User: An arginine on the target hydrogen-bonds to the backbone at the end of my minibinder's first helix. The target is a peptidase M41 domain-containing protein from Actinomycetes.

Target sequence: MSEGGRQQTISETLRFTDHQYRLYTAIHEIGHAATGLATGNCSVDACELTITPGAATDAYTDISWVPDHTAQHTQLIFLHGGLLAQEQWMRETRLWTPERTLAARSGARHDFAAMEQLATDESSVRKACDESRKLMLRYWRGITEAAQLLCDTGRITGQEICDLLNRYA

Starting binder: MLMILAVAKTRENAERAARILFIYFGVEVRIERDEDGRYVLYLEDVDPESEEGRAFLKRLQENAQPLEGVELIIRPVPRR

Backbone model:
């Protein structure tokens, strides 16, 4: 095997402690779930987080959309929420660096691809981003509490997320 | 500071580039038609001396991919 030209993994680029990386990953998923739930136009069954030694972190949000004219906008809000929450967390905790924000954006490439397929113009993507940021900031304390619970237990239900969002709103 | 990021021959390609720049790079551009009938994509308020500005420009230069009908330029506009 050639070792020349190997790029670092996202984890190697971030240089977080194990706890920071777990929370960073959890924040991404809760950012998605919380901003989606806050619209009132979707339901979340659960978020799950699995960190397997020697393997990539596996995390996801199990979400369902109301199948109507709001679905595009709601999905765009949801898609922005993961990265936006990670960036907010990094700045708030003074962990932000140029390399870390680049790694976070690289880790969101699948969200970006989904936005590209879903959106018809730049204005709709930007409007959803602004709404997602507004929702993320409004519910920020609940998001961080939910992310800690997800990090601690590996699974959080949509109802538990809603309860936390409402508690601190 | 004003920068030119790209030029496209058609408005459709310029608008597509603007959408891609926002999704993947998080930047909002202004599209203006020049005297040759081309569509120029401008980015305002970039400080290439700031940490955030340098990170953005480095990422753009390293990660920009060719788009059909769009010429990537990435140059500051001289003061007018």
């Amino acid at each position: 095997m050639s070792e020349g030209g190997r790029q670092q993994t996202i984890s190697e680029t971030l240089r977080f402690t194990d706890h920071q990386y777990r929370l960073y990953t959890a924040i991404h998923e809760i950012g998605h779930a919380a901003t989606g739930l806050a619209t009132g136009n979707c339901s979340v069954d659960a978020c799950e987080l699995t960190i397997t030694p020697g393997a990539a972190t596996d995390a996801y949000t199990d979400i369902s959309w109301v199948p109507d004219h709001t679905a595009q906008h709601t999905q765009l809000i949801f898609l922005h929420g993961g990265l936006l929450a990670q960036e907010q967390w990094m700045r708030e905790t003074r962990l932000w660096t140029p390399e870390r924000t680049l790694a976070a954006r690289s880790g969101a490439r699948h969200d970006f691809a989904a936005m590209e397929q879903l959106a018809t113009d730049e204005s709709s993507v930007r409007k959803a981003c602004d709404e997602s940021r507004k929702l993320m900031l409004r519910y920020w304390r609940g998001i961080t509490e939910a992310a800690q619970l997800l990090c601690d237990t590996g699974r959080i239900t949509g109802q538990e997320i809603c309860d936390l969002l409402n508690r601190y709103a | 500071m004003l920068m030119i990021l790209a030029v496209a021959k058609t408005r459709e390609n310029a608008e597509r580039a603007a959408r891609i720049l926002f999704i993947y790079f998080g930047v909002e551009v202004r599209i203006e038609r020049d005297e040759d009938g081309r569509y120029v994509l401008y980015l305002e308020d970039v400080d290439p001396e700031s940490e955030e500005g340098r990170a953005f420009l480095k990422r753009l230069q390293e990660n920009a991919q060719p788009l059909e009908g769009v010429e990537l330029i990435i140059r500051p506009v001289p003061r007018r």

What surrounds that arginine?

Model: That is target Arg105. Nearby, the binder's first helix lies across target Phe112, Met115, Glu116, Glu122 and Val125, while its second helix reaches target Trp96 and Leu102. All structures and binding effects here are computed rather than measured, so they may be mistaken.

User: With this design as the baseline, what does binder Tyr24→Ser do?

Model: Tyr24 rests against target Phe112 and Glu116, hydrogen-bonds to Glu116, and bonds to Arg105 through its backbone. The mutant is a large predicted loss. It cannot be placed reliably on the target, perhaps because serine keeps a hydroxyl but lacks the ring's surface and reach.

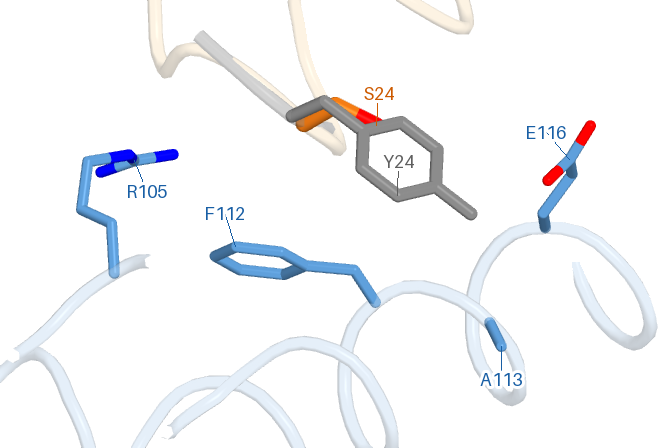
Tyr24→Ser is overlaid on the baseline pose, with the old side chain gray, the new one orange, and target Arg105, Phe112 and Glu116 blue. These views use one predicted model apiece and draw its polar contacts as dashes; the description keeps to bonds found in a majority of the models.

User: And Ile23→Ser?

Model: Ile23 nestles among target Phe112, Met115, Glu116 and Val125, with its backbone bonded to Arg105. The predicted effect is strongly negative. No dependable bound arrangement emerges, and a small polar side chain probably leaves this mostly hydrophobic patch unfilled.

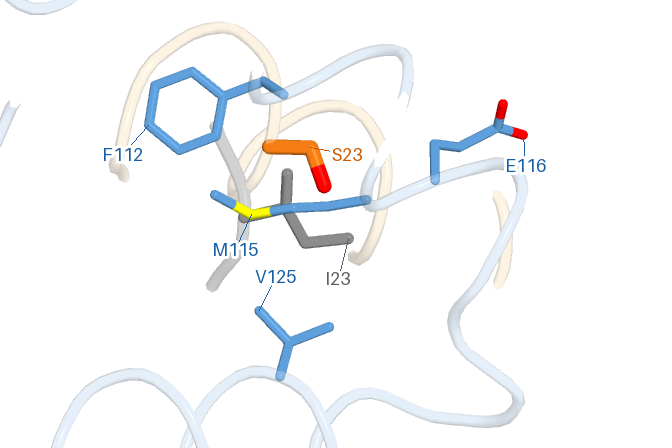
Ile23→Ser is shown with target Phe112, Met115, Glu116 and Val125.

User: What about Tyr24→Ile?

Model: This again replaces the tyrosine that meets target Phe112 and Glu116. It is predicted to impair binding severely, and the binder's placement becomes uncertain. Since neither serine nor isoleucine substitutes, the position seems to favor a ring, a far-reaching hydroxyl, or both.

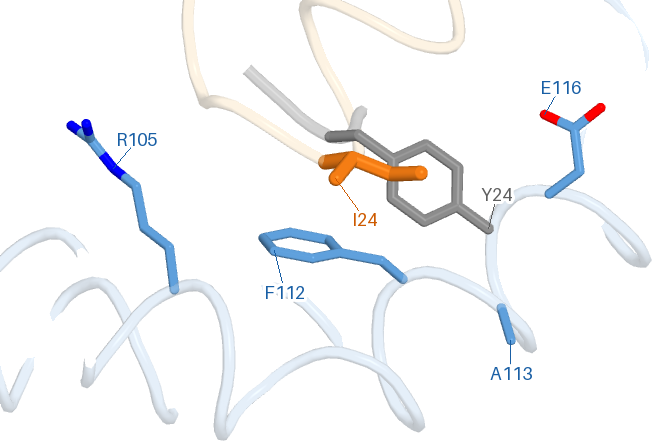
Tyr24→Ile appears beside target Arg105, Phe112 and Glu116.

User: How does Ala18→Gln fare?

Model: Ala18 only grazes target Glu122. The mutation gives a predicted gain and joins the baseline. Glutamine lies against Glu122, plausibly because it is long enough to close the gap and polar enough to sit beside a carboxylate.

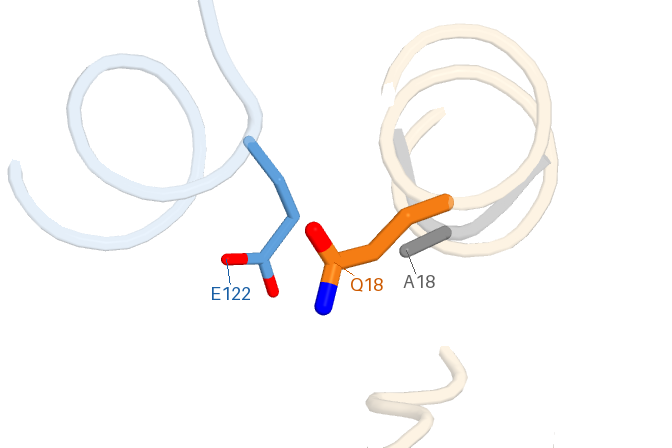
Ala18→Gln is shown with target Glu122.

User: What happens with Gln18→Leu?

Model: The glutamine being replaced leans on target Glu122. Leucine is computed to be highly unfavorable, so Gln18 stays. There is no trustworthy pose to inspect, but a bulky, purely hydrocarbon side chain may be a poor neighbor for that charge.

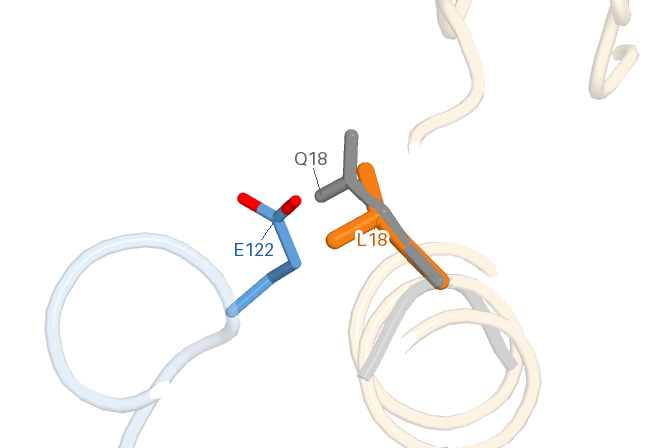
Gln18→Leu is overlaid on the baseline pose near target Glu122.

User: On the binder's second helix, what does Arg59→Tyr do?

Model: Arg59 touches target Leu102 and holds its positive charge close to Arg105. This mutant is a large predicted gain and becomes the baseline. Tyrosine packs against both residues and hydrogen-bonds to target Ser106. The benefit likely combines relief of charge repulsion with a well-placed ring and hydroxyl.

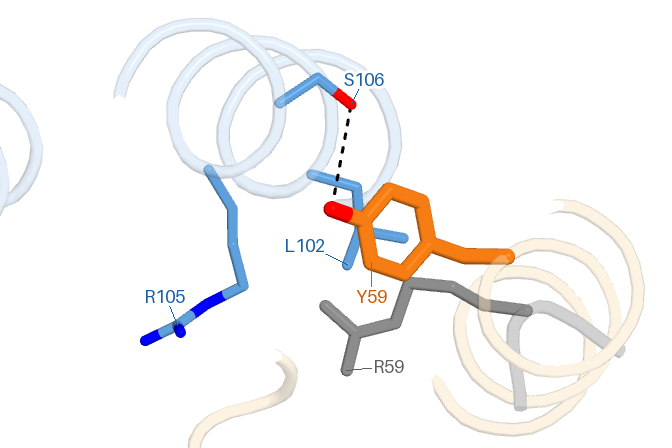
Arg59→Tyr appears with target Leu102, Arg105 and Ser106.

User: And Tyr59→Val?

Model: Tyr59 spans target Leu102, Arg105 and Ser106. Valine is predicted to impair binding greatly, so tyrosine is kept. Only the Leu102 contact survives. Valine is also uncharged, which suggests that tyrosine's reach and hydrogen bond matter beyond the removal of repulsion.

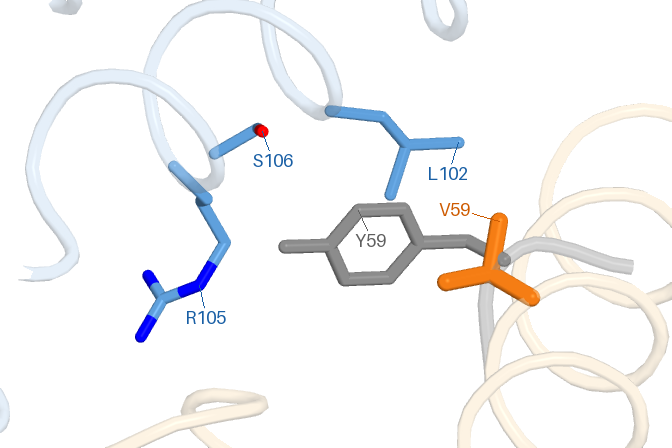
Tyr59→Val is shown beside target Leu102, Arg105 and Ser106.

User: Back on the first helix, what about Phe25→Glu?

Model: Phe25 makes only glancing contact with target Arg105. The result is a large predicted loss. Glutamate engages Arg105 no better, and binder Tyr59 loses its packing on Arg105 and its bond to Ser106. Binder Glu51 also moves away from the like charge of target Glu99, evidently without compensating. The phenylalanine may help position the second helix.

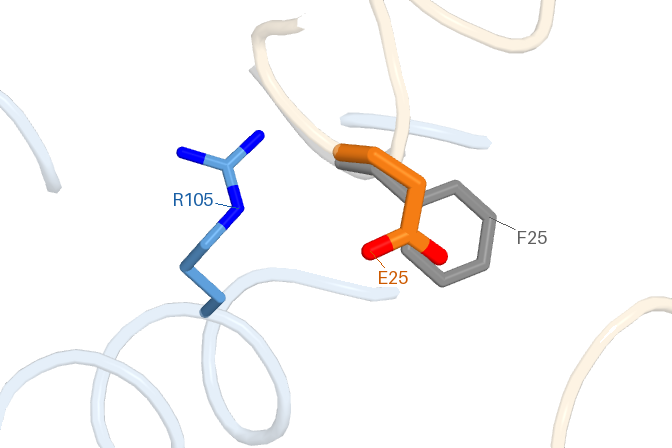
Phe25→Glu is drawn with target Arg105.

User: How about Phe25→Leu?

Model: The same ring, just brushing target Arg105, is replaced. The predicted effect is negative, though less so than with glutamate. Leucine also just brushes Arg105, while binder Tyr24 stops packing on target Glu116 and binder Tyr59 on Arg105. Hydrophobicity may supply only part of the support that phenylalanine gives these neighbors.

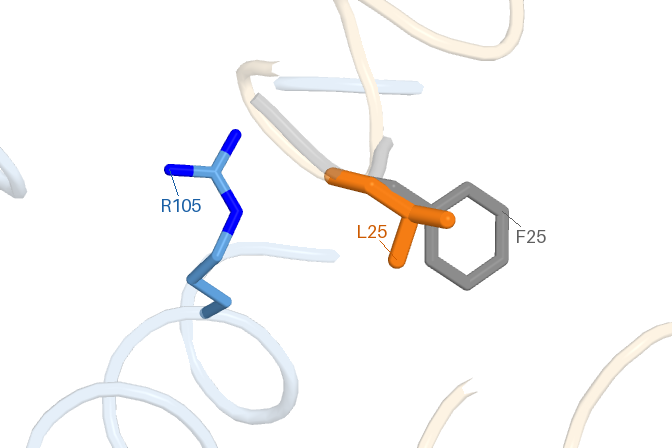
Phe25→Leu appears near target Arg105.

User: What does Gly26→Glu do in the adjoining loop?

Model: Gly26 scarcely meets target Arg105. The mutation is computed to be very unfavorable. Glutamate forms salt bridges with target Arg105 and Arg133, but it also approaches target Glu87, and binder Tyr59 loses its bond to Ser106. Those costs, perhaps with strain in a turn suited to glycine, seem to outweigh the bridges.

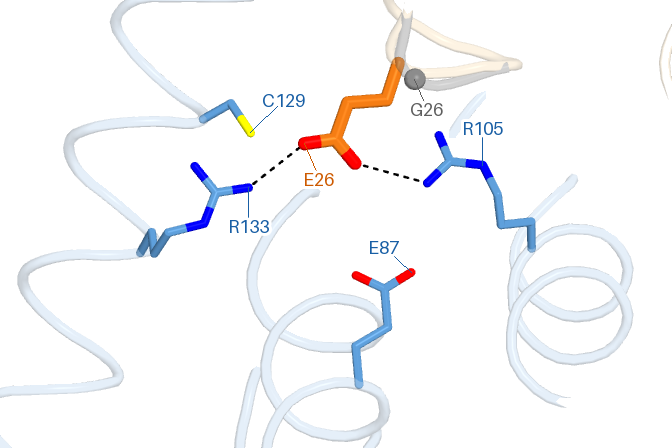
Gly26→Glu is shown among target Glu87, Arg105, Cys129 and Arg133.

User: And Arg16→Leu?

Model: Arg16, on the first helix, has no persistent contact with the target. The mutant is a large predicted loss, with no reliable placement. Interface contacts do not explain this, though an effect on the binder's own fold or charge is possible.

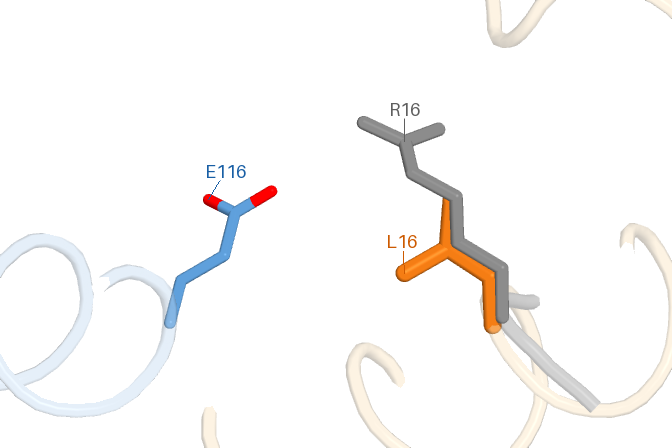
Arg16→Leu is overlaid on the baseline pose with target Glu116.

User: What comes of Ala55→Leu?

Model: Ala55, on the second helix, lightly touches target Pro98, Glu99 and Leu102. Leucine is predicted to improve binding and enters the baseline alongside Gln18 and Tyr59. It settles against Pro98 and Glu99, probably filling space that alanine's methyl group leaves open.

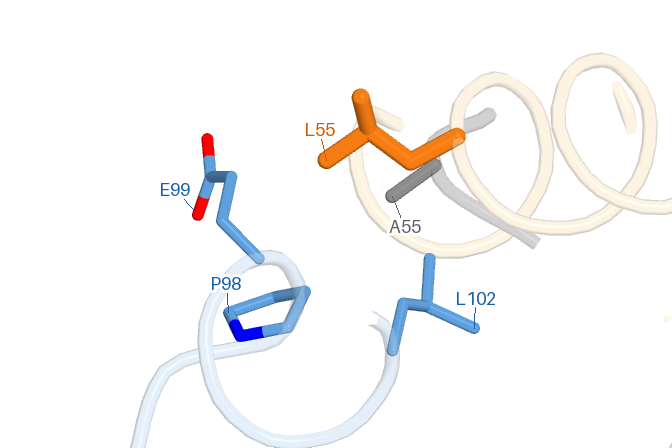
Ala55→Leu appears with target Pro98, Glu99 and Leu102.

User: How does Glu28→Thr compare?

Model: Glu28, in a binder loop, rests on target Arg126 and forms a salt bridge with it, but also lies near the negative Glu122. The predicted effect is negative, so glutamate stays. Threonine still touches Arg126 and hydrogen-bonds to it, while binder Tyr59 loses its packing on target Arg105. The salt bridge may be worth more than the repulsion costs.

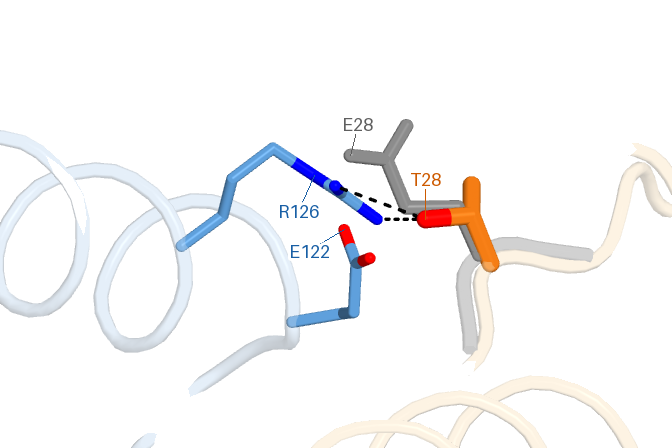
Glu28→Thr is drawn with target Glu122 and Arg126.

User: What about Glu51→Arg?

Model: Glu51, on the second helix, sits near the like charge of target Glu99. Predicted binding is essentially unchanged, and the baseline keeps Glu51. Arginine does form a salt bridge with Glu99, but water may compete for these charges enough to leave little net benefit.

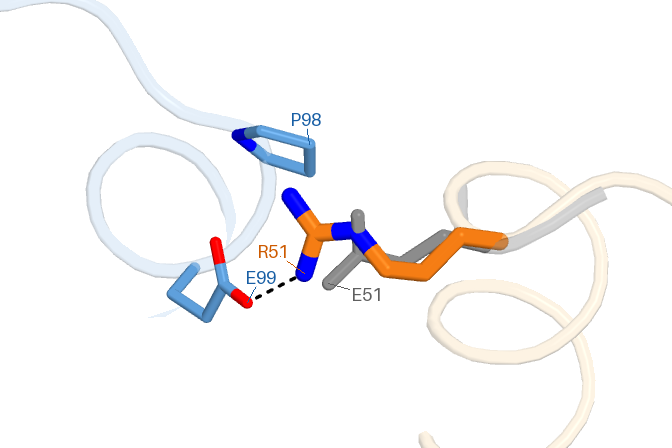
Glu51→Arg is shown beside target Pro98 and Glu99.

User: And Phe56→Leu?

Model: Phe56, also on the second helix, only skims target Leu102. Leucine is computed to be unfavorable and is not kept. It skims Leu102 too, but binder Tyr59 no longer packs on target Arg105. Like Phe25, this ring may support the residues that form the interface.

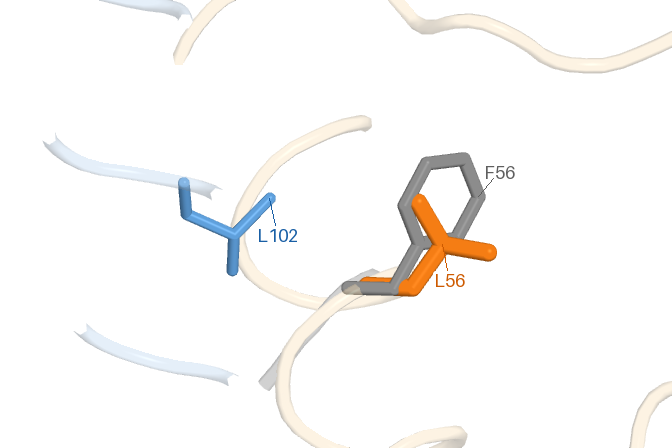
Phe56→Leu appears with target Leu102.

User: Which design is best overall?

Model: The design carrying Ala18→Gln + Ala55→Leu + Arg59→Tyr is a large predicted gain over the start, and its interface is modelled with confidence.

Its sequence: MLMILAVAKTRENAERAQRILFIYFGVEVRIERDEDGRYVLYLEDVDPESEEGRLFLKYLQENAQPLEGVELIIRPVPRR

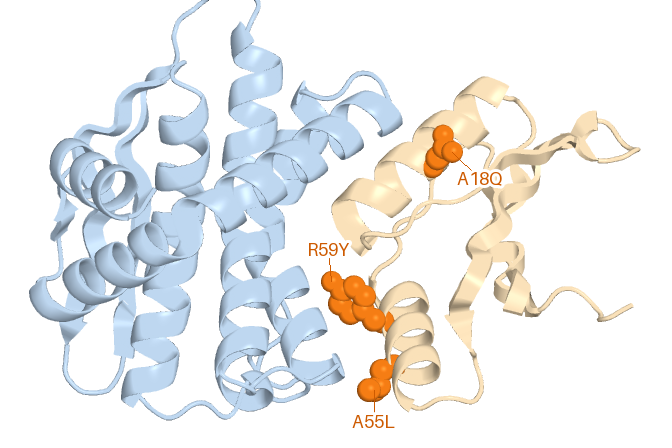
The whole complex shows the target in pale blue and the binder in pale orange, with binder Gln18, Leu55 and Tyr59 as orange spheres.

User: What does this target want from a binder?

Model: The predictions favor a hydrophobic center on the binder's first helix. Ile23 fills the patch around target Phe112, Met115 and Val125, while Tyr24 covers Phe112 and bonds to Glu116, and both offer their backbone to Arg105. Binder Arg19, Ile20 and Phe22 extend this surface, though no mutant tests them. At the edges, the models prefer polar Gln18 against target Glu122 and acidic Glu28 against target Arg126.

On the second helix, they favor Tyr59, whose neutral ring meets target Leu102 and Arg105 while it hydrogen-bonds to Ser106, and the hydrophobic bulk of Leu55 against target Pro98 and Glu99.

They disfavor smaller side chains in place of Ile23, Tyr24 or Tyr59, arginine at binder position 59, and leucine at position 18. They also favor keeping binder Arg16, Phe25, Gly26 and Phe56, although these hardly touch the target. A new salt bridge alone does not ensure a predicted gain, and several predicted losses coincide with Tyr59 losing contacts, so each mutation is best judged across the whole interface.